The target was the Cdc37 C-terminal domain-containing protein from Rhabditida, possibly a single domain of it.

Target sequence: MLVYRFRAADPSYAKMFRQEVDAFCDRLRKRGKDKRDAAIAEYETEEKAKRIAASPGGMDPQEVYESLPEDMRAAFDSQEVARLQEVAEKMDREVFTYHLQRCIDSGLWIPDANAAKEETVNNN

Starting antibody Fv, numbered sequentially along each chain: VH: QVQLQQPGAELVKPGASVKLSCKASGYTGPANTMNWVKQRPGQGLEWIGNIFVVLRLVHYNEKFKNKATLTVDTSSSTAYMQLSSLTSDDSAVYYCANRFLAIMYWGQGTLVTVSA VL: DIVMTQAAPSVPVTPGESVSISCRSSKSVLTSSGTNVLYWFLQRPGQSPQLLIYRASTRFSGVPDRFSGSGSGTAFTLRISRVEAEDVGVYYCLQGVEYPDTFGAGTKLELK

Computed backbone of the complex, before any changes:
């Protein structure tokens, strides 16, 4: 039996980034708005590059999560394969496959081929 | 390019079961479905069902729900269809067809002959 | 189940002529996102089916431009301009909007 482990998107990336940038910008408020906007943009570019480099298929998990259809995002937030299967039954198949593939390629969802070692999945 | 390798033929006895394989090679996106299609000699195409591989979600045509069982072994990139309680009506070519997004690739088919 | 009807079981044609093959569905094959989930396949003698057209009108890579698909909702047409000998075979439509997926009965293209 295969068990899929969901890694819910962590929306706190944007929040943590904003908190760090806000603290930095408080120290720089005398330098003017243009320098603050540039510092924010540079930080965001660097963090995006790190997320992409860590992804299995070269896609940013934050952008993938933000682009998900609402039903699909809710299914990922629940961390239940059964809810993802329900969305697959109702959604346009090409749209669902497109987004699911992006979830895999970004690392937002990791199909768990090794879960067979945990043979005691009681939900069967 | 995706290539689907199926055995060329299977000779089986009435009442037995057979397990047909479809081995995928080359690249397809992991969020693919494996479809199975029946074609009797000189006849058209019938969709048997499919399996959404990463979700293990299976759909059957009602005609085949008590005849066919679809499974997949991801470690070997092989999809299987088991046909049970074989009769002469089950003699046909059985294709696997892999769908990713809108694109579909076909295997060469397995000729199943149920000898009376 | 959605019934796919190809009214003509065969169509004779002279090489160089144009031909149209019809497919009708008992229910719309449009998705809520506005896509017609309709395929056309060609099965040449002794071969497996091959994809020609998907989404009713989009030609698959490598398919000659003399093949074109049209239609929406419930009525679809495959047009073959300047038919060649290699176009002989059976043409099937398939809907994939609603399970179970269903094929038309096929239309055999025969050279006169």
């Amino acid at each position: 039996m295969l068990v899929y482990r969901f890694r819910a998107a962590d929306p706190s990336y944007a929040k943590m980034f904003r908190q760090e940038v806000d603290a930095f910008c408080d120290r720089l408020r005398k330098r003017g708005k243009d320098k603050r906007d540039a510092a924010i943009a540079e930080y965001e570019t660097e963090e995006k590059a790190k997320r992409i480099a860590a992804s299995p298929g070269g896609m940013d998990p934050q952008e993938v999560y933000e682009s998900l259809p609402e039903d699909m995002r809710a299914a990922f937030d629940s961390q239940e394969v059964a809810r993802l299967q329900e969305v697959a039954e109702k959604m346009d198949r090409e749209v669902f496959t497109y987004h699911l593939q992006r979830c895999i390629d970004s690392g937002l969802w990791i199909p768990d081929a090794n879960a067979a070692k945990e043979e005691t999945v009681n939900n069967n | 390019q995706v290539q689907l390798q199926q055995p060329g033929a299977e000779l089986v006895k009435p009442g037995a079961s057979v397990k047909l394989s479809c081995k995928a090679s080359g690249y397809t996106g992991p969020a693919n479905t494996m479809n199975w299609v029946k074609q009797r000699p000189g006849q058209g195409l019938e969709w048997i069902g499919n399996i959404f591989v990463v979700l293990r979600l299976v759909h059957y045509n009602e005609k085949f729900k008590n005849k066919a069982t679809l499974t997949v072994d991801t470690s070997s990139s092989t999809a299987y269809m088991q046909l049970s309680s074989l009769t002469s009506d089950d003699s046909a070519v059985y294709y696997c067809a892999n769908r990713f997004l809108a694109i579909m690739y076909w295997g060469q088919g397995t000729l199943v002959t149920v000898s009376a | 189940d959605i019934v796919m009807t190809q009214a003509a079981p065969s169509v004779p044609v002279t090489p160089g002529e144009s031909v149209s093959i019809s497919c009708r569905s008992s229910k719309s094959v449009l998705t809520s996102s506005g896509t017609n989930v309709l395929y056309w396949f060609l099965q040449r003698p002794g071969q497996s089916p091959q994809l020609l057209i998907y989404r009713a009108s989009t030609r698959f890579s490598g398919v000659p431009d003399r093949f074109s698909g049209s239609g929406s909702g419930t009525a679809f047409t495959l047009r073959i301009s300047r038919v060649e000998a290699e176009d002989v075979g059976v043409y099937y439509c398939l809907q994939g909007v609603e399970y179970p997926d269903t094929f038309g009965a096929g239309t055999k293209l025969e050279l006169k």

None of these antibodies was made or assayed, and all structures and effects on binding are predictions.

The first mutant carried proline in place of heavy Val53, a CDR-H2 residue with no stable contact to the target. The calculation favored it, and it became the baseline. Proline made no stable contact either, and heavy Leu57 stopped packing against target Glu89, so the contacts did not explain the gain. Proline restricts the backbone and may have steadied the loop that presents heavy Phe52, Val54 and Leu55.

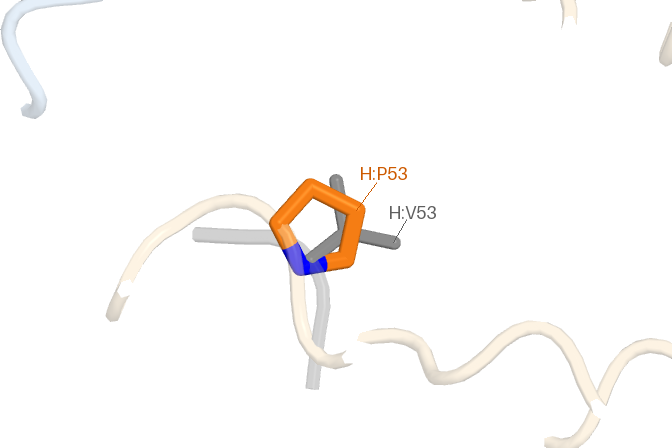
Proline in place of heavy Val53, with the old side chain gray and the new one orange; target residues, blue in the close-ups, are too distant to appear here. In every panel, a dashed line is a polar contact in that particular model; the text goes by what most predictions agree on, which may be fewer bonds.

Methionine was next put in place of heavy Leu55, which lay against target Leu84, Phe96, Leu100 and Trp109 and made a backbone hydrogen bond to target Gln85. The predicted effect was strongly negative, and leucine was kept. The antibody adopted a different pose, with methionine against target Pro61, Gln62, Tyr65 and Leu108. Both side chains are hydrophobic, so the original patch probably depended on the compact, branched shape of leucine.

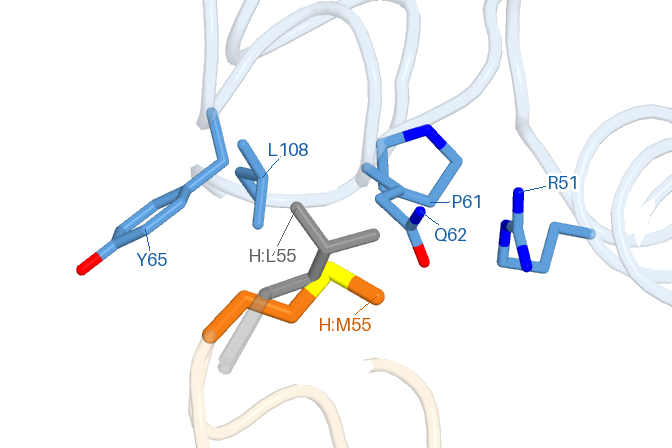
Methionine in place of heavy Leu55, with the baseline laid onto the mutant's pose, near target Arg51, Pro61, Gln62, Tyr65 and Leu108.

In CDR-H1, tyrosine was introduced in place of heavy Pro30, which rested on target Ile104. This mutant was expected to be a stronger binder and became the baseline. Tyrosine kept that contact and added a backbone hydrogen bond to target Gln101, while heavy Ala31 reached target Thr97 and heavy Val54 reached target Ile104. Removing proline may have freed the backbone to settle against the helix.

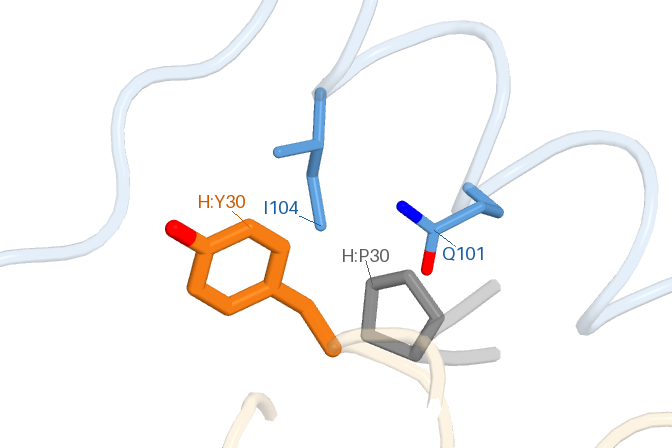
Tyrosine in place of heavy Pro30, beside target Gln101 and Ile104.

Another mutant had isoleucine in place of heavy Val58, a CDR-H2 residue without a persistent target contact. The calculation was essentially indifferent, and the baseline stood. Isoleucine only grazed target Glu119, suggesting that an extra methylene group had little to offer here.

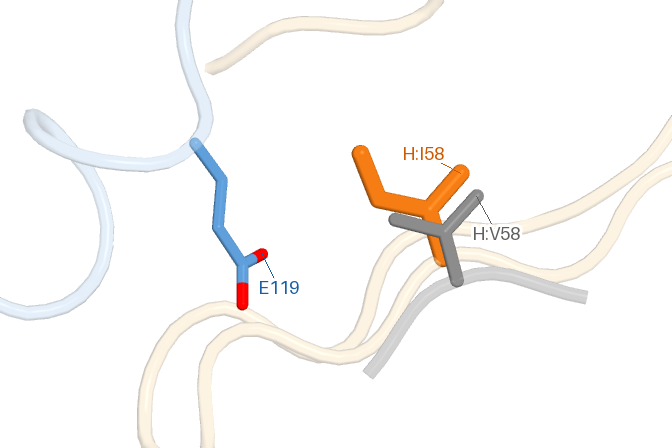
Isoleucine in place of heavy Val58, near target Glu119.

Three mutations were then combined: lysine in place of heavy Tyr30, glycine in place of heavy Phe52, and leucine in place of light Arg55. Tyr30 had contacted target Gln101 and Ile104, Phe52 had covered target Phe96, Thr97 and Leu100, and Arg55 had formed a salt bridge with target Glu94. By the model, the mutant was far less likely to bind, and it was discarded. It could not be placed reliably on the target. Losing an aromatic ring, losing a charge pair and putting a charge beside target Ile104 were all plausible causes, but could not be separated.

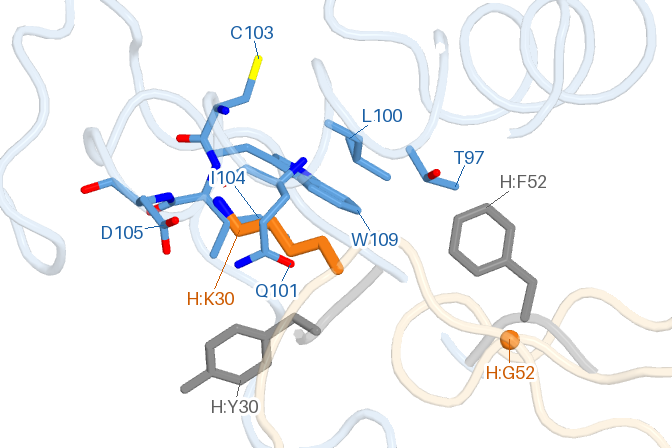
Lysine in place of heavy Tyr30 and glycine in place of heavy Phe52, laid onto the baseline pose, near target Thr97, Leu100, Gln101, Ile104 and Trp109.

In CDR-L3, aspartate was tried in place of light Tyr99, which leaned on target Arg93. The calculation strongly disfavored this mutation, so tyrosine stayed. Aspartate did form a salt bridge with target Arg93, but heavy Ala31 lost its packing on target Gln101, and heavy Phe52 drew away from target Thr97 and Leu100. That arginine already had a partner in light Asp101, and a second carboxylate was probably a poor exchange for a ring that supported its long side chain.

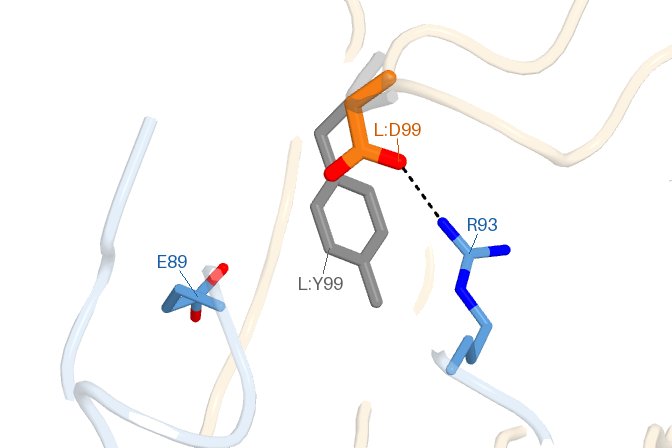
Aspartate in place of light Tyr99, with target Glu89 and Arg93.

The next mutant had asparagine in place of heavy Tyr30, isoleucine in place of heavy Ala31, and aspartate in place of heavy Phe52. Together the original residues had covered target Phe96, Thr97, Leu100, Gln101 and Ile104, with Tyr30 and Ala31 making backbone hydrogen bonds to Gln101. A much weaker binder was expected, and the baseline was unchanged. No dependable pose emerged. Isoleucine may have crowded the space that alanine filled, and aspartate would suit the largely nonpolar surface poorly, although no mutation was tested alone.

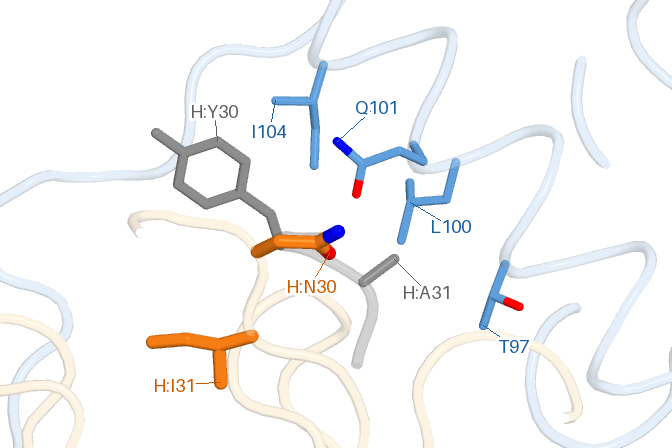
Isoleucine in place of heavy Ala31 and asparagine in place of heavy Tyr30, laid onto the baseline pose, near target Thr97, Leu100, Gln101 and Ile104.

A further combination put leucine in place of heavy Tyr30, glutamine in place of heavy Arg56, and isoleucine in place of heavy Val58. Tyr30 had engaged target Gln101 and Ile104, Arg56 had lain against target Ala115, and Val58 had no lasting contact. The predicted effect was positive, and all three entered the baseline. Leucine preserved both the backbone bond and the packing of tyrosine, so a ring appeared unnecessary. Gln56 just brushed target Gln85, Ile58 had no stable contact, and heavy Ala102 newly packed against target Glu94. Isoleucine alone had been neutral, which pointed toward the other mutations or the combination, without singling out either.

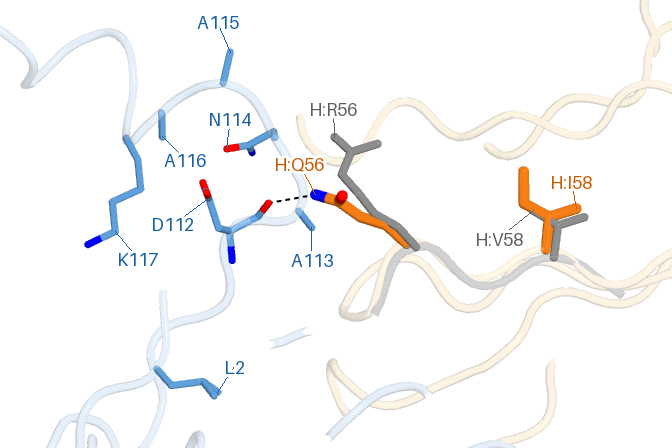
Glutamine in place of heavy Arg56 and isoleucine in place of heavy Val58, near target Leu2 and the stretch from Asp112 to Lys117.

Tyrosine was then placed in CDR-L3 in place of light Asp101, the salt-bridge partner of target Arg93. The model rated this mutant less likely to bind, and aspartate was retained. Tyrosine found no stable contact. Light Gly96 lost its backbone hydrogen bond to target Arg93 and heavy Ala31 left target Thr97, although light Ser33 gained a hydrogen bond to target Asp92. The carboxylate had probably held the arginine in position for its other partners.

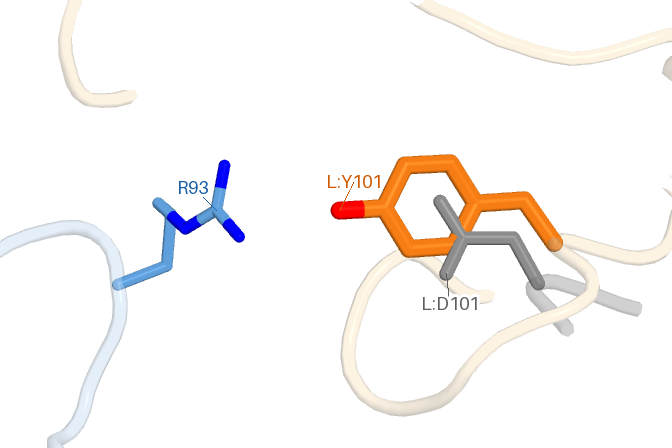
Tyrosine in place of light Asp101, near target Arg93.

Valine was restored in place of heavy Pro53, which still had no steady contact with the target. The reversion was disfavored by the calculation, and proline remained. Valine likewise made no stable contact, but heavy Val54 lost target Ile104 and heavy Ala102 lost target Glu94. The preference for proline had now appeared in two backgrounds, consistent with an indirect role in shaping CDR-H2.

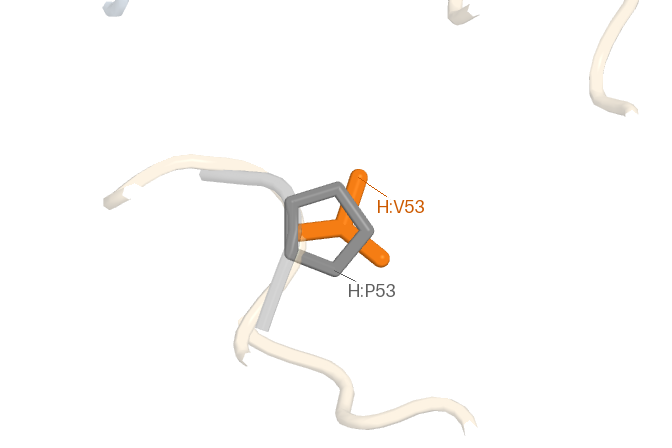
Valine in place of heavy Pro53, with no target residue near enough to be drawn.

In CDR-L1, asparagine was introduced in place of light Ser33, which sat against target Asp92. Predicted binding was about the same, and serine was kept. Asparagine made only glancing contact with target Asp92 and Val95, so this site seemed to accept a somewhat larger neutral side chain without benefiting from it.

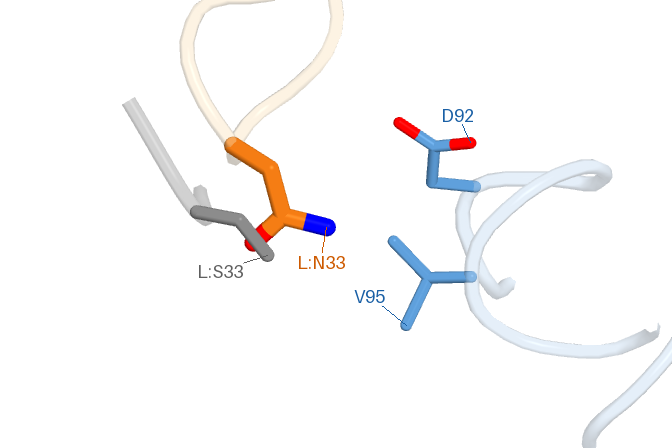
Asparagine in place of light Ser33, near target Asp92 and Val95.

Aspartate was also tried in place of light Ser33, again replacing the residue that lay on target Asp92. Here the predicted effect was negative, and the mutation was dropped. Aspartate packed against target Val95 instead. Light Tyr99 gained a hydrogen bond to target Arg93, but light Thr31 lost its bond to target Asp92, and heavy Ala31 and Ala102 lost target Thr97 and Glu94, respectively. Because the similarly sized asparagine was tolerated, repulsion from target Asp92 was the likely cause.

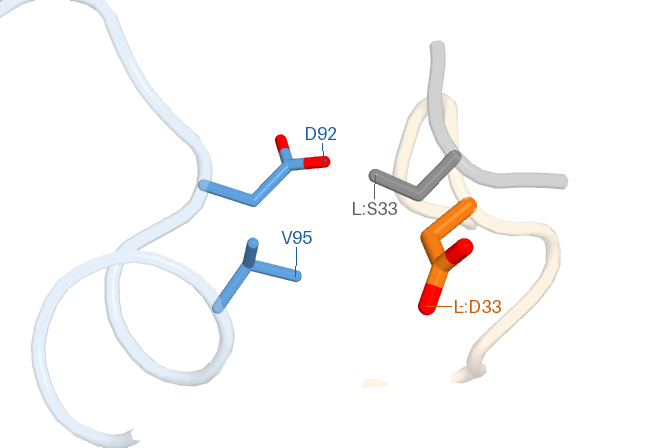
Aspartate in place of light Ser33, near target Asp92 and Val95.

Aspartate in place of light Ser33 was then joined by glutamine in place of light Arg55 and isoleucine in place of light Val97. Ser33 had packed against target Asp92, Arg55 had paired with target Glu94, and Val97 had scarcely reached target Arg93. This mutant was expected to be a far weaker binder and was set aside. Asp33 again lay on target Val95, Gln55 made a hydrogen bond to target Glu94 instead of a salt bridge, and Ile97 remained marginal. Heavy Arg99 gained a salt bridge to target Glu94 and light Ser32 bonded to target Asp92, but heavy Ala31, Val54 and Ala102 each lost packing. The penalty exceeded that of Asp33 alone, possibly through the loss of the Arg55 charge, though Ile97 could not be excluded.

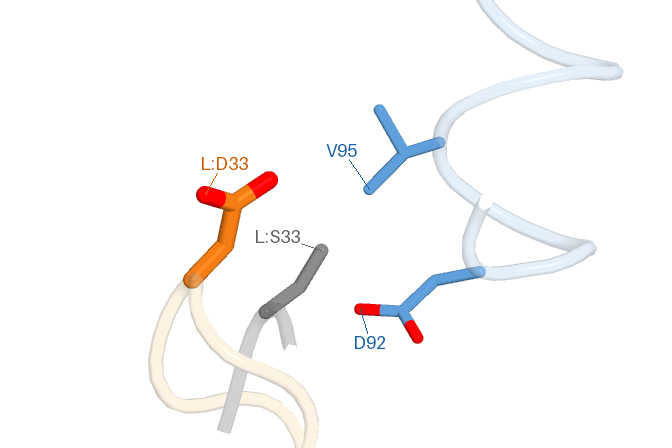
Aspartate in place of light Ser33 in the triple mutant, near target Asp92 and Val95.

In CDR-H3, tyrosine was put in place of heavy Phe100, which packed against target Gln101. The mutant was about as likely to bind, by the model, and phenylalanine was retained. Tyrosine made the same contact, suggesting that the ring did the work and the hydroxyl added little.

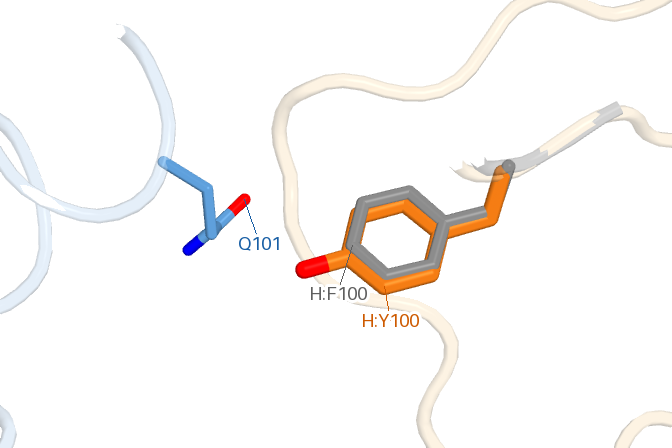
Tyrosine in place of heavy Phe100, beside target Gln101.

The best design overall carried heavy Leu30, Pro53, Gln56 and Ile58, with the light chain unchanged. It was strongly favored over the starting antibody by the calculation, and its interface was predicted with confidence.

Final sequences: VH: QVQLQQPGAELVKPGASVKLSCKASGYTGLANTMNWVKQRPGQGLEWIGNIFPVLQLIHYNEKFKNKATLTVDTSSSTAYMQLSSLTSDDSAVYYCANRFLAIMYWGQGTLVTVSA VL: DIVMTQAAPSVPVTPGESVSISCRSSKSVLTSSGTNVLYWFLQRPGQSPQLLIYRASTRFSGVPDRFSGSGSGTAFTLRISRVEAEDVGVYYCLQGVEYPDTFGAGTKLELK

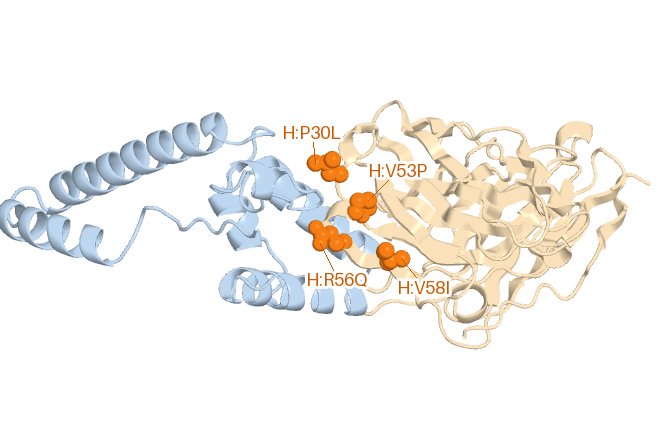
The final complex, with the target pale blue, the antibody pale orange, and side chains that differ from the start as orange spheres.

On this target, the predictions favored nonpolar heavy-chain side chains over a largely helical surface. Heavy Leu55 fitted target Leu84, Phe96, Leu100 and Trp109, with heavy Phe52 and Val54 alongside and proline preferred at heavy position 53. Leucine or tyrosine at heavy position 30 covered target Ile104 and, with the small heavy Ala31, made backbone bonds to target Gln101. Either phenylalanine or tyrosine served at heavy position 100.

The charged stretch of the target was best matched by the existing light chain: Asp101 and the ring of Tyr99 for target Arg93, Arg55 for target Glu94, and neutral polar residues at positions 31 and 33 for target Asp92. The predictions argued against methionine at heavy position 55, aspartate at light positions 33 or 99, and tyrosine in place of light Asp101. Combinations that removed heavy Phe52 or light Arg55 were also strongly disfavored, although neither residue was changed on its own.